Designing a nanobody against a bacterial proteasome alpha subunit

Target, proteasome subunit alpha: MLEEPYRWVEAINNRREYVEDQLASGSPVVGTTYADGVLLLTATPGPRKLFEVYDEIAFAAVGHPADIEKLRKAVIDIAHLEGFNLSANDVTLQRLVSFGIGPLMKAAFDELFRSPFVARVLMAELDPDGGGDAFFTIDADGSFAQSGGVAAISGNTESAQAMTAQLQETSPELPLDQALGAALEVWGLGRLTLDARDGDREVPSAEAVRDFLKGGLQGLTVEAAVLDRDRAAKSKFRLLTAEQLAEPLASYFEV

Starting nanobody (VHH): QVQLVESGGGLVQTGDSLRLSCAASGRTSSILIMGWFRQAPGKERELVAAIRWSSGSTYYADFAKGRFTISRDNAKNMLYLRMSSLKPEDTAVYYCAALSRATGPGYLGVKMYWGQGTQVTVSS

Predicted complex (target, then binder):
């Protein structure tokens, strides 16, 4: 009896280490508030990572593409079921996380003969009236945290914390083009710090991040999406055009 | 996707002129901006000149103004850098870079591409 609980804790810790090792090189995702809503930004060699879940709710993740797709579909299904059984206005990010994706990820993580979801999730909800935009981050073990205004996920906790600290110093009132530039620098900070293995490393300077970005985007596709408060459709989710995304990168060409 | 190949580098003397070329191939209709960067030994890569592909708007670093000219030939998918009045401090590997559209199933994005570089050496 005592031996079973002790071995269960050891097995859970090994499982957590496994997932963290699998995520260690994952490309960061930036979430922030800007003048007209919520901005999400990432860069990836693989499939897209920024998705709509519901009218005012978006989803992004770091991890294995197949697990991310399973989680994305599950959250969409939960949101539609909630909207059908209650009403569209009752579909909220807090409910989707607390009663949906959080328990789902925890259940998979606790079942030791089942593969866990190798993923970290960032979800955002737009407040149509402003001031109440919200983010949740969900770890592979189903633990989650709410924040207002900014959030980040990355391949490790230290990188995500550095990203969040820098985002907290960024104005939530920036116009989109400036918010994109700031978000790209936060992504670069997160990517640059992923190889930092101890907490004694200094936070890279803005110049070091800019120098890193010049070469560090080779082979990657930069993508961004917004939850746009001023959009005239029910869905507030919009992928940014290549022209909009090019402007912050154009600064490296100074044109 | 987009491939960039530089040419035209070499050994020249102080005061000479040289023209670098960059051939773009692949999805060249997706190119938004192209530019030249250089990297001298022990130094960081620095922008030399750039051009917006559609409008033709240009930028030059201070050290390049009056000596270097960036130009493009959209029909041939070529980027050029004409360098005149060359100095030993212009010695570097010169890289072509492009910022382009990237599209895929269900998303929009941008990508940055780099060439392999071409060596320019300016002797005293």

The site lies mainly in the target's C-terminal region: a helix presenting A242, A246, L249, A250 and F253, the tail residues E254 and V255, and a strand running through T221, V222 and E223. The nanobody surrounds target F253 with hydrophobic framework and CDR side chains, while its CDR3 residue V110 makes a backbone hydrogen bond with target V222. Numbering is sequential along each chain, with no antibody scheme applied. All structures and binding effects here are computed, and none has been measured.

1. L32F+T103E+Y107R+L108I ranks better than the starting nanobody and becomes the running best. In CDR1, L32 only grazes target A242 and A246, whereas F32 rests against both and against E243, plausibly because small alanines leave room for a ring. In CDR3, R107 keeps the tyrosine's contact with target T221 and adds hydrogen bonds to it and to the backbone of target P45 and G46. Binder I108 settles against target L239, where leucine has only glancing contacts, and binder position 103 makes no lasting contact either way. The four substitutions arrive together, so none can be credited alone.

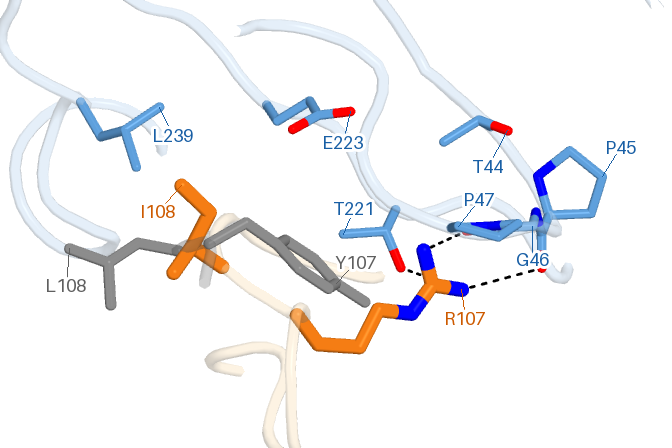
L108I and Y107R near target P45, G46, T221 and L239, with old side chains in gray, new ones in orange and target residues in blue. In every panel, a dashed line is a polar contact in that particular model; some don't hold up in repeat predictions, and the text doesn't count them.

2. F32W has a strongly negative predicted effect. Binder F32 lies against target A242, E243 and A246, but with tryptophan the complex cannot be modelled reliably. The larger indole probably does not fit against this stretch of helix.

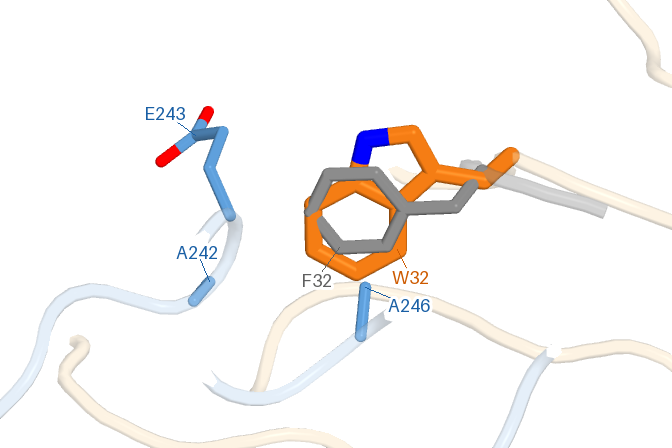
F32W beside target A242, E243 and A246.

3. R52H+L99Y ranks far worse than the running best. Binder R52, in CDR2, forms a salt bridge with target E247 and a hydrogen bond to the V255 backbone, while binder L99, in CDR3, sits on target A246 and L249. The variant has no dependable placement. Histidine may be too short for the arginine's partners, or tyrosine too large and polar for the hydrophobic patch.

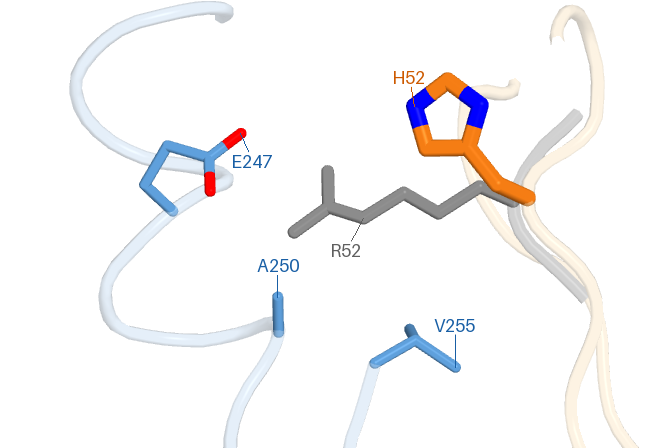
R52H, overlaid on the earlier pose, with target E247, A250 and V255.

4. For I33W+L99W, the predicted effect is strongly negative. Binder I33, in CDR1, touches target A250 and V255, next to the patch covered by binder L99. No convincing complex emerges, and a reasonable guess is that two indoles overcrowd a surface already filled by aliphatic side chains.

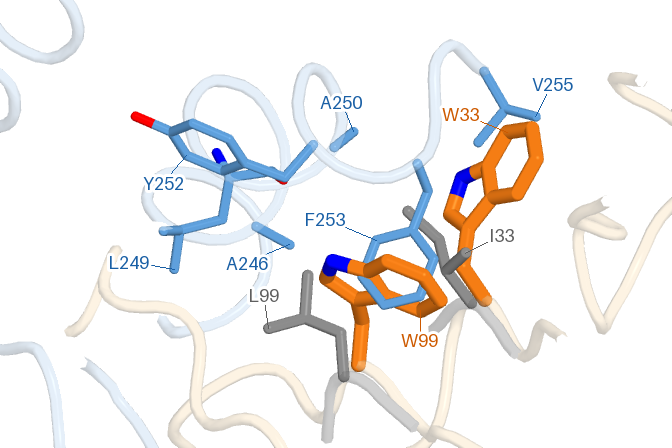
I33W and L99W, overlaid on the earlier pose, with target A246, L249, A250, F253 and V255.

5. S57G ranks worse. This CDR2 position only brushes target V255 as either residue, and the one new contact, binder F37 against target K214, does not explain the decline. Glycine may make the loop more flexible.

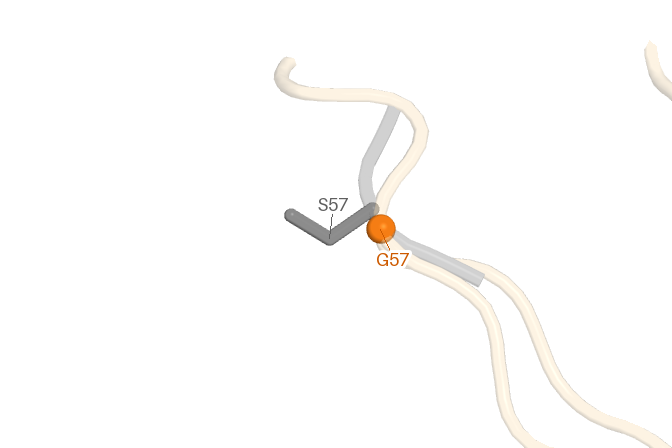
S57G, with no target residue near enough to draw.

6. I33W+R52G ranks far worse. It replaces the isoleucine lying on target A250 and V255 and removes the arginine that pairs with target E247. The nanobody's position becomes uncertain, so crowding at binder position 33 and lost contacts at 52 both remain possible causes.

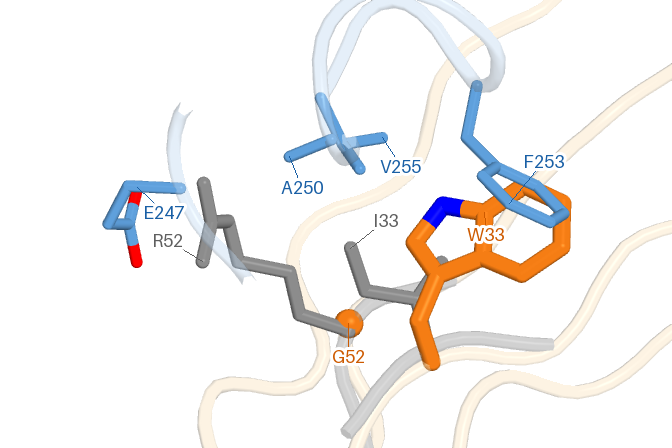
I33W and R52G, overlaid on the earlier pose, with target E247, A250, F253 and V255.

7. The predicted effect of A97I+G109F is strongly negative. Both positions are in CDR3, where A97 has no persistent target contact and G109 skims target T221, V222, A242 and L245. There is no trustworthy model of the new contacts, but a phenyl ring may lack room between the target's strand and helix, and isoleucine could disturb the base of CDR3.

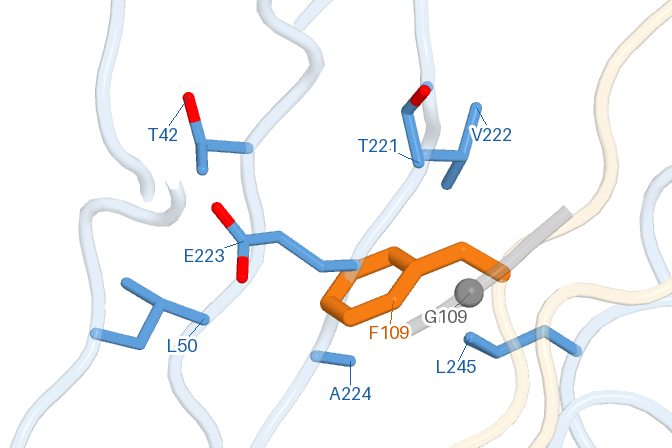
G109F, overlaid on the earlier pose, with target T221, V222, E223 and L245.

8. R52Y ranks better and is carried forward. The arginine's links to target E247 and V255 give way to a hydrogen bond from tyrosine to target E254. Elsewhere, binder R45 gains a backbone hydrogen bond to target K214, although binder I33 and V110 lose some packing and binder E44 approaches the like-charged target D211. The salt bridge is therefore dispensable in the model, and tyrosine may simply fit the target's tail better.

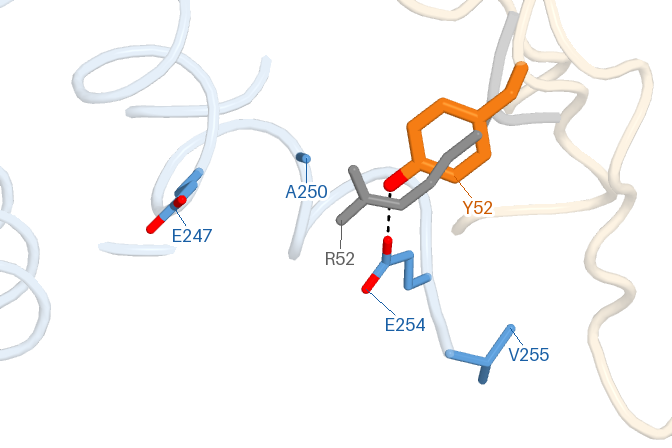
R52Y with target E247, A250, E254 and V255.

9. Y52V+A97Y+R107V+G109F has a negative predicted effect. In the running best, binder Y52 hydrogen-bonds to target E254, binder R107 does so to target G46 and T221, and binder A97 touches target F253. The variant docks elsewhere, with its V52 against target F99 and P103, and its Y97, V107 and F109 just reaching target R95, K70 and D77, respectively. Removing polar anchors while adding bulk probably disfavors the original arrangement.

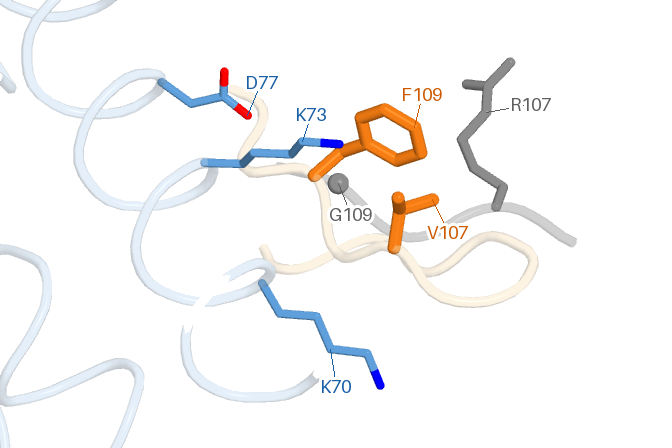
R107V and G109F near target K70, K73 and D77, with the earlier binder overlaid on the variant's pose.

10. With S54D+S100A, the predicted effect is positive, and both substitutions join the running best. Neither position, in CDR2 and CDR3 respectively, holds a contact with the target before or after. The gains appear elsewhere: binder I33 returns to target A250, binder G106 makes a backbone hydrogen bond to target R48, and binder R107 forms a salt bridge with target E223. An indirect effect on loop shape is plausible, but cannot be assigned to either substitution.

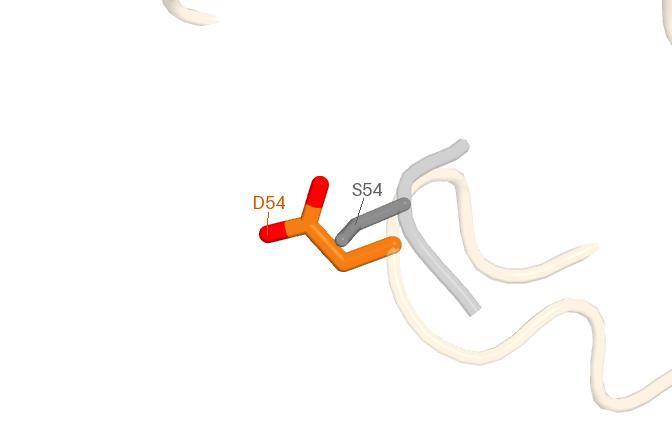
S54D, with no target residue close enough to show.

11. K111S ranks far worse. The CDR3 lysine lies along target L220 and T221, whereas serine hydrogen-bonds to the L220 backbone and to T221. Binder F37 and V110 gain some packing, but binder F32 loses target A242 and E243, and binder L99 loses target A246. Lysine's long hydrocarbon stem may help seat the nanobody in a way that the new hydrogen bonds cannot.

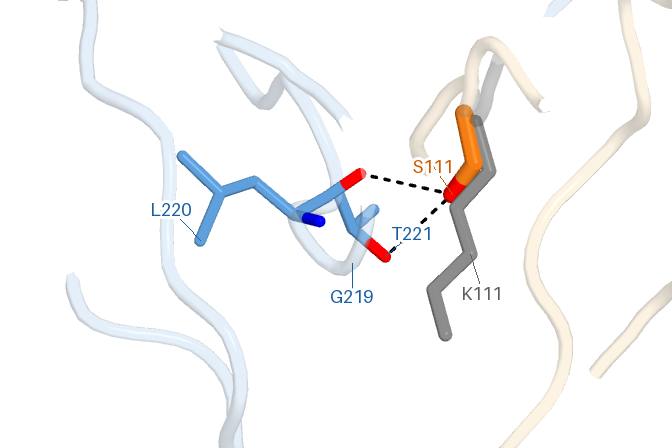
K111S beside target G219, L220 and T221.

12. L99V has a strongly negative predicted effect. In the running best, this leucine spans target A246, L249, A250 and F253, and with valine no reliable binding arrangement is found. Valine is also hydrophobic, but it is shorter and branches nearer the backbone, which suggests that reach and shape matter here.

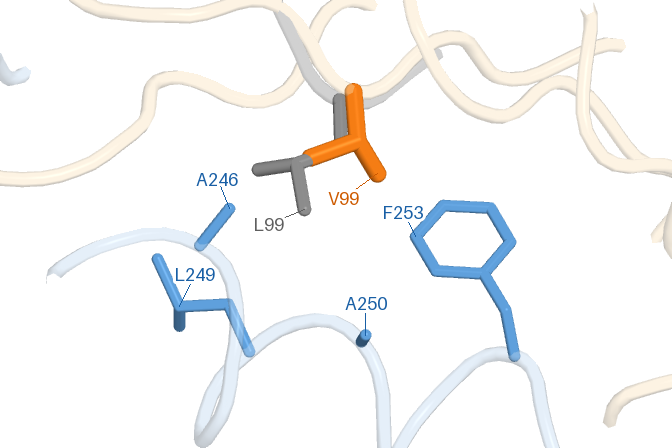
L99V, overlaid on the earlier pose, with target A246, L249, A250 and F253.

13. I33A+G104D ranks far worse. Binder I33 covers target A250 and F253, while G104 in CDR3 has no stable partner on the target. The variant cannot be placed with confidence. Alanine may leave a hydrophobic gap, or aspartate may disrupt a turn that depends on glycine.

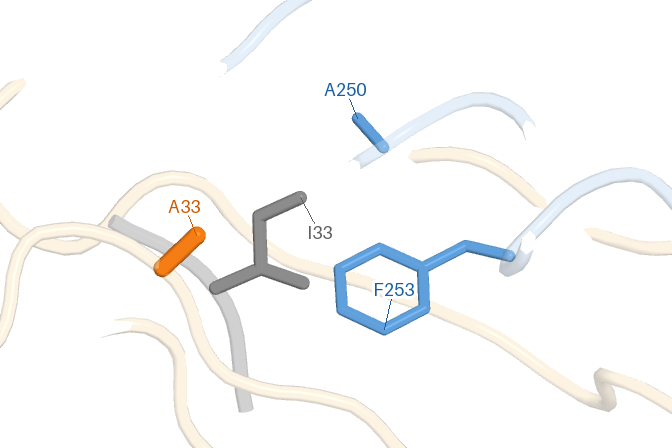
I33A beside target A250 and F253.

14. For Y59F+G109S, the predicted effect is strongly negative. Binder Y59, in CDR2, leans on target E254, and binder G109 lies close to the target's strand and helix. Without a credible complex, losing the tyrosine hydroxyl cannot be separated from adding a side chain at 109. Every variant replacing G109 ranks below its parent, though always with other substitutions present.

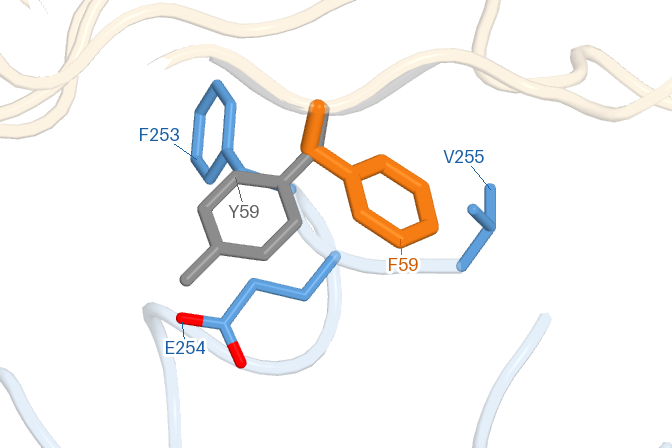
Y59F, overlaid on the earlier pose, with target F253, E254 and V255.

15. F32L+R107Y, which restores two starting residues, ranks far worse. Binder L32 touches the same target residues as phenylalanine. Binder Y107 rests on target G46 and P47 but lacks the arginine's backbone hydrogen bond and its salt bridge to target E223. Binder I33 and L47 also lose contact with target F253. The missing polar links are a likely cause, although the smaller side chain at 32 may contribute.

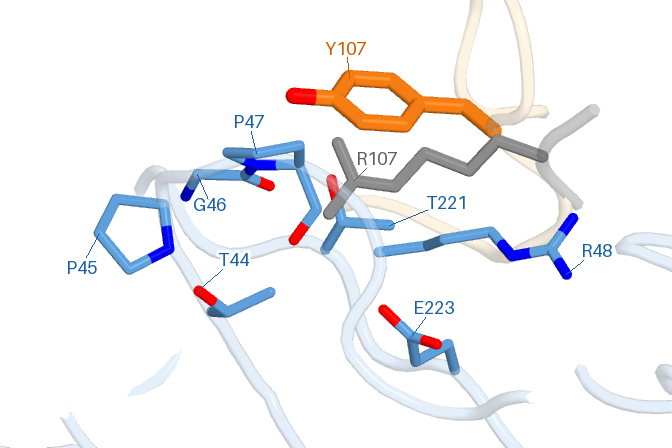
R107Y with target G46, P47, R48, T221 and E223.

The best design overall is variant 10, which carries L32F+R52Y+S54D+S100A+T103E+Y107R+L108I. It ranks far better than the start, and its interface is predicted with confidence.

Final sequence: QVQLVESGGGLVQTGDSLRLSCAASGRTSSIFIMGWFRQAPGKERELVAAIYWDSGSTYYADFAKGRFTISRDNAKNMLYLRMSSLKPEDTAVYYCAALARAEGPGRIGVKMYWGQGTQVTVSS

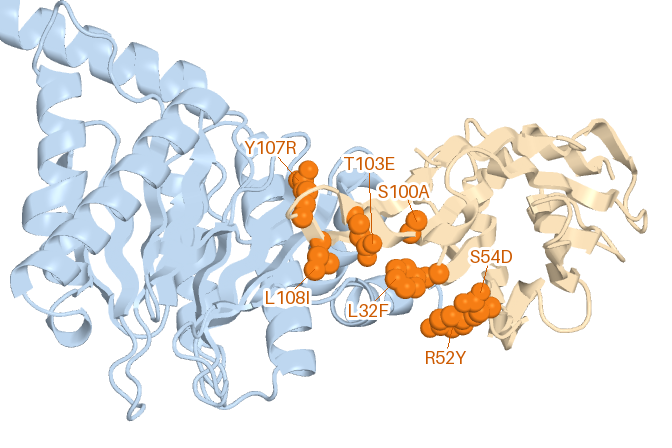
The whole final complex, with the target in pale blue, the binder in pale orange and side chains that differ from the start as orange spheres.

Against this target, the predictions favor closely fitted hydrophobic cover for the C-terminal helix. Binder I33, F37, L47, A50, A97, L99 and M112 surround target F253, while binder F32, I108 and V110 cover the area around target A242. Size matters, with the clearest evidence for leucine over valine at 99 and phenylalanine over tryptophan at 32.

Around that core, the predictions favor tyrosine at binder position 52 for a hydrogen bond to target E254, and the long lysine at 111 along target L220 and T221. They also appear to favor arginine at 107, bridging the target's G46 loop and E223, though no variant isolates it. The best design keeps the backbone bond from binder V110 to target V222 and the salt bridge from binder R101 to target E243.

The changes to avoid are tryptophan at 32, glycine at 57, valine at 99 and serine at 111. On the weaker evidence of combined substitutions, the predictions also disfavor large aromatics at 33 or 99, alanine at 33, extra bulk at 97 and replacing the glycine at 109.